# Fitting a minibinder to a Nudix hydrolase

The binder covers a stretch of strands and surrounding loops on a Nudix hydrolase domain-containing protein from unclassified Chloroflexota. Both the structures and the effects on binding are a model's predictions, not measurements.

Target: MQRMAYRVAGRLPSPLKRLIVRVHEAKFLVGVLGVVTDAEGRVLLFRHTYRPFAPWGLPSGLLKPNESPGDAIVREVREETGLTVEFVDILDVRSAARPRRLDVWLRCRALGGTVTPSPEVEDAAFFEFDSLPPLIVEQERFLRQHRSRLQS

Starting binder: SEEKKKQLKEIIDSHEKFALKKAGDDEEVKKKISDAFAEMEKIAEENRGNKEKIEEKLYELVDTVEFEGHNEILYKYIGENPEHLMYAIEKN

Predicted structure:
Amino acid sequence: MQRMAYRVAGRLPSPLKRLIVRVHEAKFLVGVLGVVTDAEGRVLLFRHTYRPFAPWGLPSGLLKPNESPGDAIVREVREETGLTVEFVDILDVRSAARPRRLDVWLRCRALGGTVTPSPEVEDAAFFEFDSLPPLIVEQERFLRQHRSRLQS
Amino acid sequence: SEEKKKQLKEIIDSHEKFALKKAGDDEEVKKKISDAFAEMEKIAEENRGNKEKIEEKLYELVDTVEFEGHNEILYKYIGENPEHLMYAIEKN
């Protein structure tokens, strides 16, 4: 929230100013995507049960209240696969193709564990950058653009 | 082409089936899911050959559904569908 912006509207009574600013504020969903690499520099992908043509994709989810983006990815990976990962840093923050959504792209490192399937994710595996399975365009492009930074 | 139309319908049907399963007994959410997927199919068919228009209309639709739905199922399983539909349209 940009508190400074609604303070500049100082000619109105204070409660009315706050209401007007809040009604006009854009509200966003915050998505998180994790690029998780192992010690060999391979990329973790999830295989989703309900996606017929591009079932493999990056770990992702929506940010919850009182949760950092790093915590969100660690949670998503553990919930869906049982794997343990750690947050390293933010690769990018994008206003994606959606009008009211921000996506936070995170670099993460695999720490260990054994894949346990879930109803949404039937498998998870690490892939070499040169042998990635079919991915949706945005994810394929992102991995290609950031490969040197993700270098293993 | 007929193969692209078949692919798009397969994506829509698979994602819709899964979303409906997640909605369980919530008939209001299930109707919103069904209406959204029907509109996605309509957008793709009515704008066949115009990738930019399809993409624009799909993202407008999911934006509306996400913010009017007030439900995690709508956010999670409808909001991701434009990327998968555009994958089928763009990848050759």

Each round mutates the template, the best design so far, and is compared with it. Mutated residues belong to the binder, and the residues they contact belong to the target.

## Round 1: H to V at position 15, F to R at 67

Q: H15 in helix 1 touches Y50, and loop residue F67 touches K27, F28 and R100. What would you expect these mutations to do to binding?

A: Probably weaken it greatly, with no reliable pose. Valine may offer Y50 too little surface, or arginine may be repelled by K27 and R100.

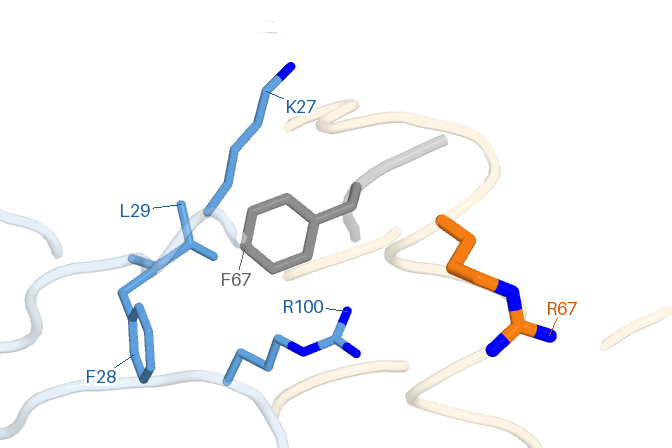
F to R at position 67 near target K27, F28 and R100, with the old side chain gray, the new orange and the target blue. Throughout, dashed lines are the polar contacts of just the one model drawn; the text follows the consensus of the predictions, so the two can differ.

## Round 2: F to W at position 18, Y to D at 59, F to N at 67, E to P at 80

Q: F18 (helix 1) touches Y50 and E120, Y59 (helix 3) touches A97 and R98, and F67 lies as before. E80 (helix 4) hydrogen-bonds to Y50 and salt-bridges R51. Which way does predicted affinity move?

A: Sharply downward, leaving the pose uncertain. Helix-breaking proline is one suspect.

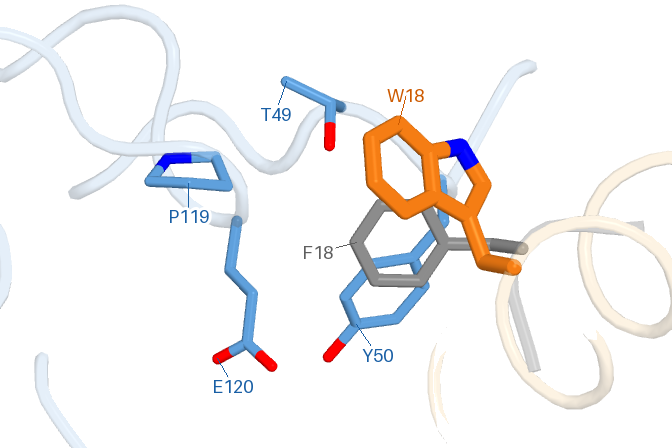
F to W at position 18, by target Y50 and E120.

## Round 3: F to Y at position 18, K to N at 91

Q: F18 meets Y50 and E120, while K91 (helix 4) salt-bridges E140. Could these mutations weaken the interaction?

A: Yes, they likely do, and no dependable pose emerges. The added hydroxyl or the removed charge could be responsible.

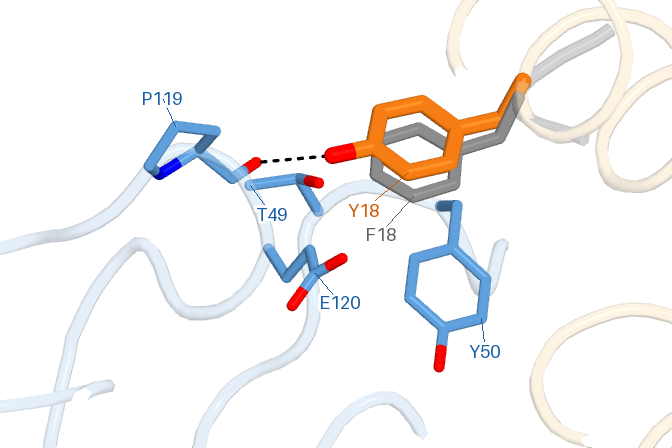
F to Y at position 18, by target Y50 and E120.

## Round 4: Q to M at position 7, D to N at 63, K to Q at 76, E to K at 80

Q: Q7 (helix 1) touches F53. D63 (helix 3), K76 (helix 4) and E80 salt-bridge R100, E120 and R51, respectively. What should happen to binding?

A: It probably weakens. M7 keeps F53, but those bridges vanish. K80 hydrogen-bonds to S60 yet sits near positive R51, so poorer charge matching is a plausible cause.

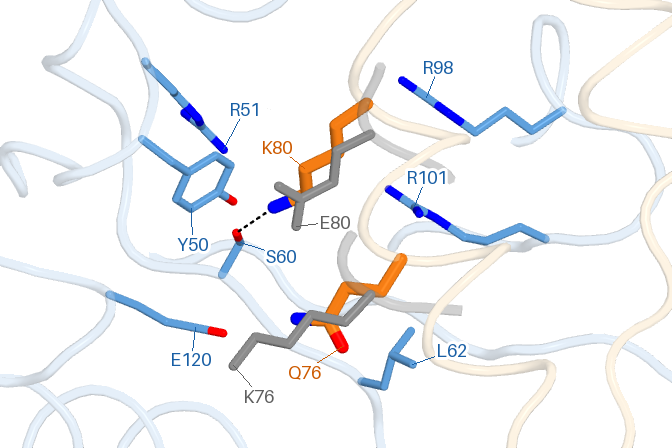
E to K at position 80 and K to Q at 76, among target R51, S60 and E120.

## Round 5: V to S at position 62, E to D at 66

Q: V62 (helix 3) touches R98, while loop residue E66 touches L29 and salt-bridges R101. Where does predicted affinity go?

A: Downward. Neither replacement holds a lasting contact, perhaps for lack of reach, and the binder's D63 loses its bridge to R100.

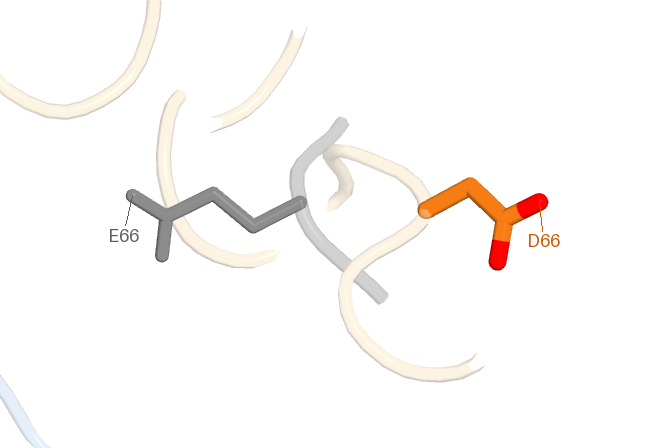
E to D at position 66, with the old binder overlaid on the new pose and no target residue close enough to draw.

## Round 6: F to T at position 18, F to Y at 67, Y to M at 75, E to Y at 83

Q: F18 and F67 keep their starting contacts. In helix 4, Y75 touches L29 and L62, while E83 salt-bridges R98, touches I136 and lies near E138. Could binding suffer?

A: Yes, likely severely. The model cannot place the binder reliably, so the cause stays open.

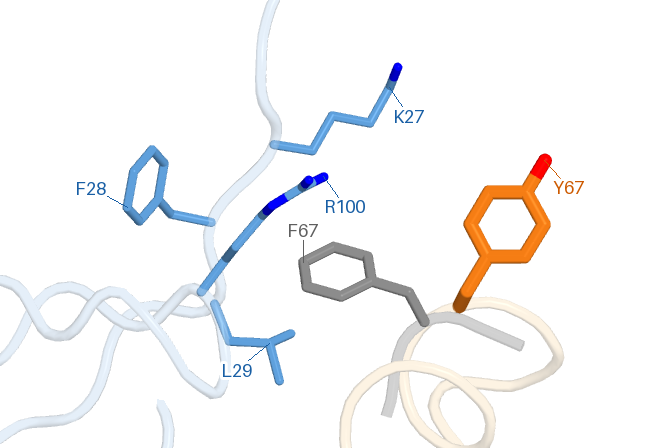
F to Y at position 67, by target K27, F28 and R100.

## Round 7: H to F at position 15, E to Q at 83

Q: H15 rests against Y50, and E83 sits by R98, I136 and E138. What would you expect for binding?

A: Probably a gain, and this becomes the template. F15 touches both Y50 and R51. Q83 gives up the R98 bridge but keeps I136 and hydrogen-bonds to E138. Better packing and relief from repulsion between acids may both help.

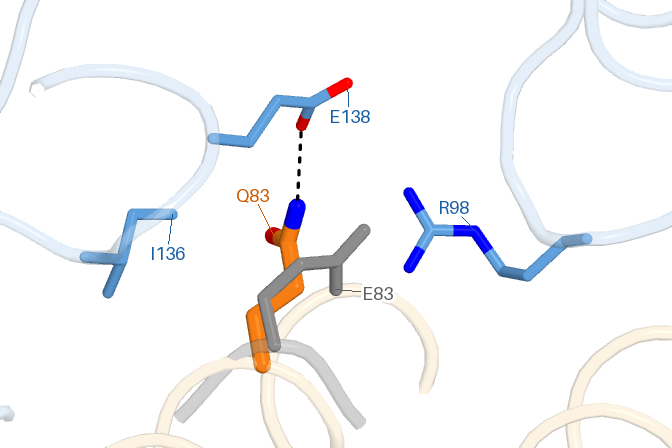
E to Q at position 83, among target R98, I136 and E138.

## Round 8: D to F at position 63, E to L at 66, E to A at 72, E to D at 90

Q: D63 salt-bridges R100, and E66 now bridges R98. In helix 4, E72 lies near the target's E76, and E90 grazes V137. Which way does predicted affinity move?

A: Far downward, without a trustworthy pose. Removing acids beside the target's arginine-rich loop may be costly.

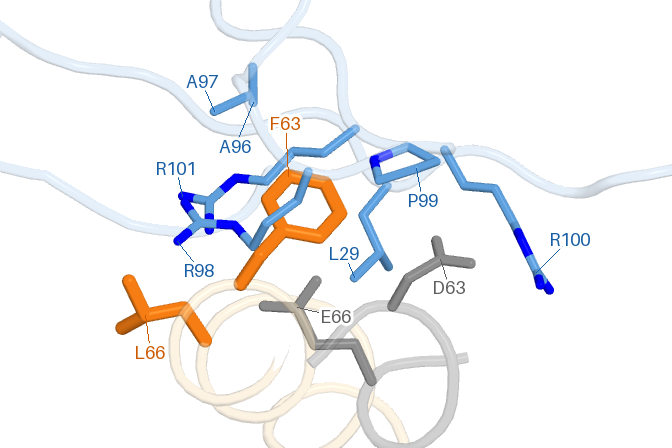
D to F at position 63 and E to L at 66, overlaid on the earlier pose by target R98, R100 and R101.

## Round 9: F to Y at position 18, E to D at 90

Q: F18 touches Y50, P119 and E120, while E90 only brushes V137. Could this pair weaken the interaction?

A: Yes, likely by a lot, and the pose is unresolved. Tyrosine at 18 again accompanies a loss, though aspartate could also destabilize helix 4.

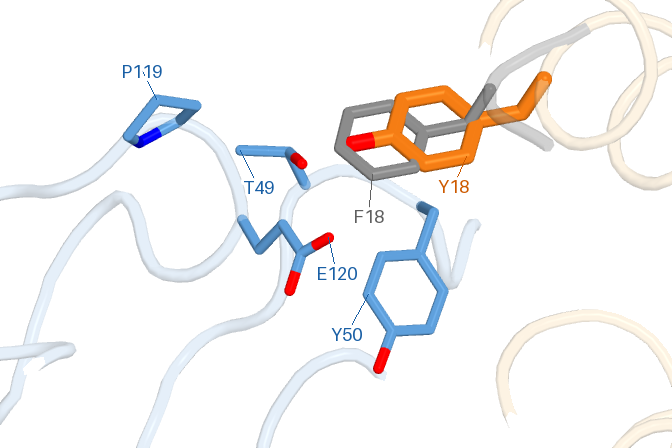
F to Y at position 18, by target Y50, P119 and E120.

## Round 10: E to Y at position 80, E to W at 90

Q: E80 salt-bridges R51, and E90 skims V137. What should these mutations do to binding?

A: Probably weaken it greatly, with no clear pose. Tyrosine cannot replace the salt bridge, and either ring might crowd the interface.

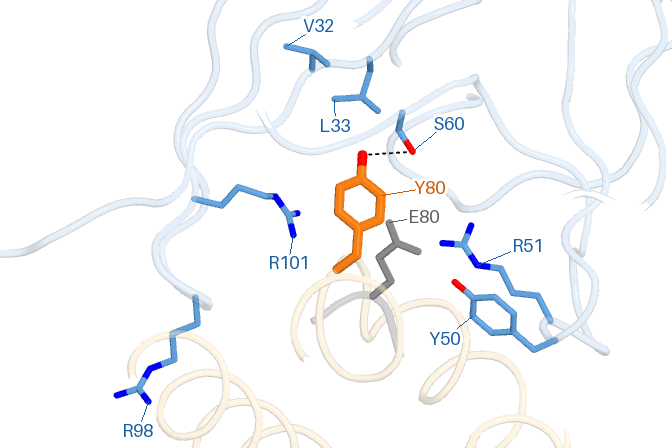
E to Y at position 80, near target R51, R98 and R101.

## Round 11: N to M at position 81, Y to L at 87

Q: In helix 4, N81 has no stable contact, while Y87 touches F53, A54, L135 and I136. Where does predicted affinity go?

A: Sharply upward, giving a new template. M81 remains off the target, L87 keeps F53 and I136, and the binder's Y75 gains G31. The helix may seat better, but the contacts do not explain so large a gain.

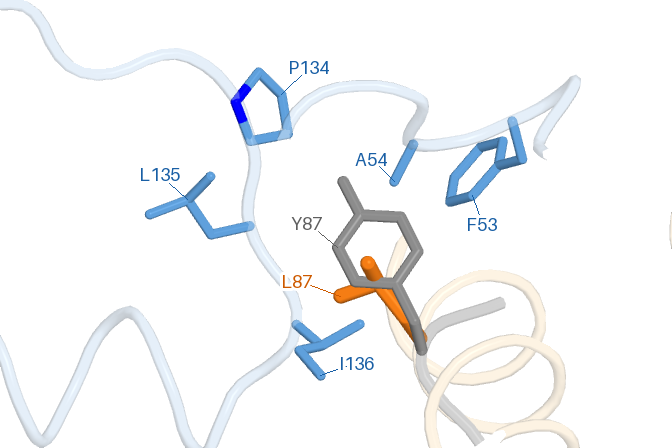
Y to L at position 87, by target F53 and I136.

## Round 12: Y to D at position 75, H to V at 84

Q: Y75 touches L29, G31 and L62 and hydrogen-bonds to R101 and D103. H84 (helix 4) touches R51 and I136. Could binding weaken?

A: Yes, likely drastically, with no credible pose. Aspartate would plausibly leave the tyrosine's site underfilled and repel D103, though valine may contribute.

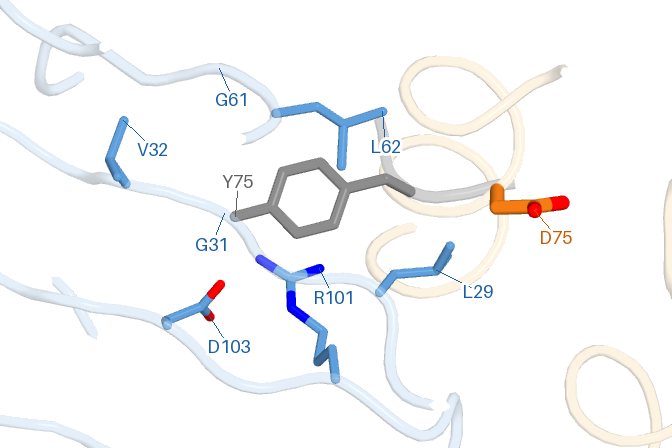
Y to D at position 75, overlaid on the earlier pose by target L29, R101 and D103.

## Round 13: D to W at position 63, K to F at 91

Q: D63 now only grazes R98, P99 and R100, and K91 touches F53. What would you expect for binding?

A: Probably a large loss. W63 lies against P99 and R100, and F91 keeps F53. The binder's K22 loses its bridge to E120, but the contacts leave the size of the drop unexplained.

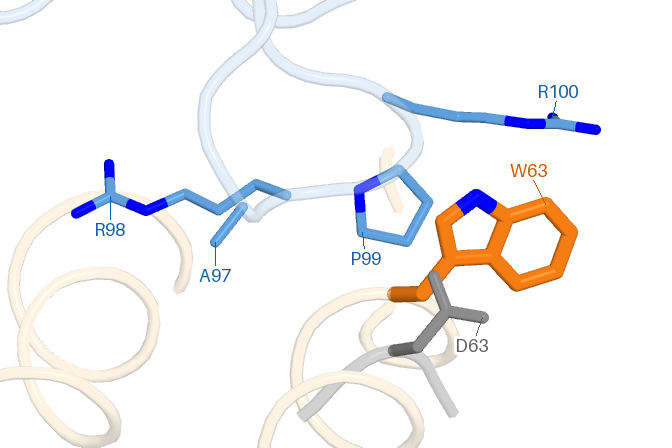
D to W at position 63, by target P99 and R100.

## Round 14: E to R at position 10, F to M at 18, N to D at 71, A to Y at 88

Q: E10 (helix 1) touches P52, F18 touches T49 and Y50, N71 touches L29, and A88 (helix 4) touches F53. Which way does predicted affinity move?

A: Upward, and the template takes these mutations. Each position keeps its partners, except that M18 drops T49. Flexible methionine may fit Y50 better, or tyrosine may cover more of F53, but neither is tested alone.

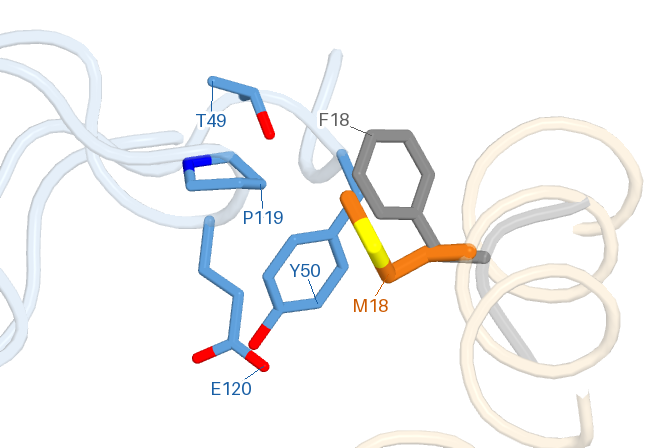
F to M at position 18, by target T49 and Y50.

## Round 15: F to L at position 15, Y to Q at 59

Q: F15 touches Y50 and R51, and Y59 touches R98 and P99. Could these mutations weaken the interaction?

A: Yes, they likely do. L15 keeps only Y50 and Q59 only R98, suggesting that the rings provide useful coverage. The binder's D63 also loses its R100 bridge.

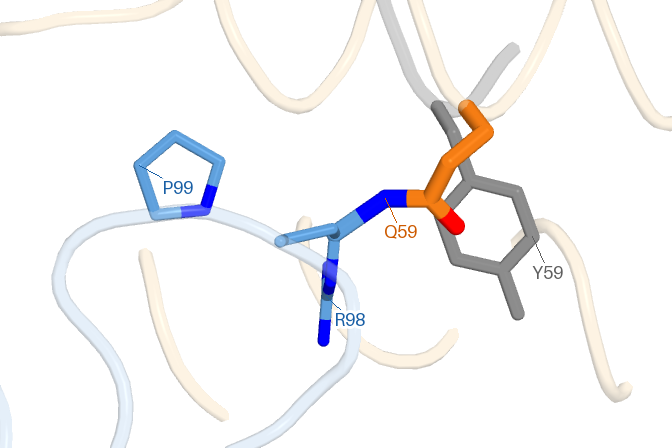
Y to Q at position 59, by target R98 and P99.

## What this target wants

The best design combines rounds 7, 11 and 14. Its modelled interface is confident, and its predicted binding far exceeds the start's.

Final binder: SEEKKKQLKRIIDSFEKMALKKAGDDEEVKKKISDAFAEMEKIAEENRGNKEKIEEKLYELVDTVEFEGHDEILYKYIGEMPQHLMLYIEKN

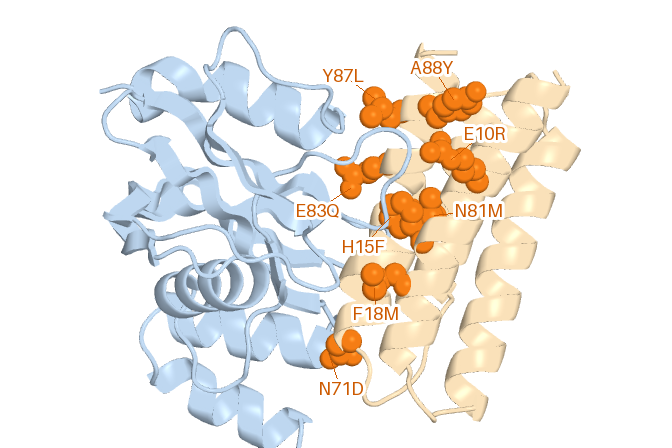
The final complex, with the target pale blue, the binder pale orange and changed side chains as orange spheres.

Mutations always come in groups, so single-position preferences are inferences. The predictions favor covering the target's Y50–F53 loop with the binder's F15, M18, L87 and Y88, and its I136 with neutral Q83, H84 and L87. They also favor retaining tyrosines on the binder: Y59 against the target's R98 and P99, and Y75 between L29 and L62, hydrogen-bonding to R101 and D103.

Matching charges complete the modelled interface, with binder acids D63 and E80 facing target arginines, and binder lysines K22 and K76 facing E120. The predictions argue against removing those acids, shortening the side chains at 62 and 66, replacing F67, or putting tyrosine, tryptophan or threonine at 18.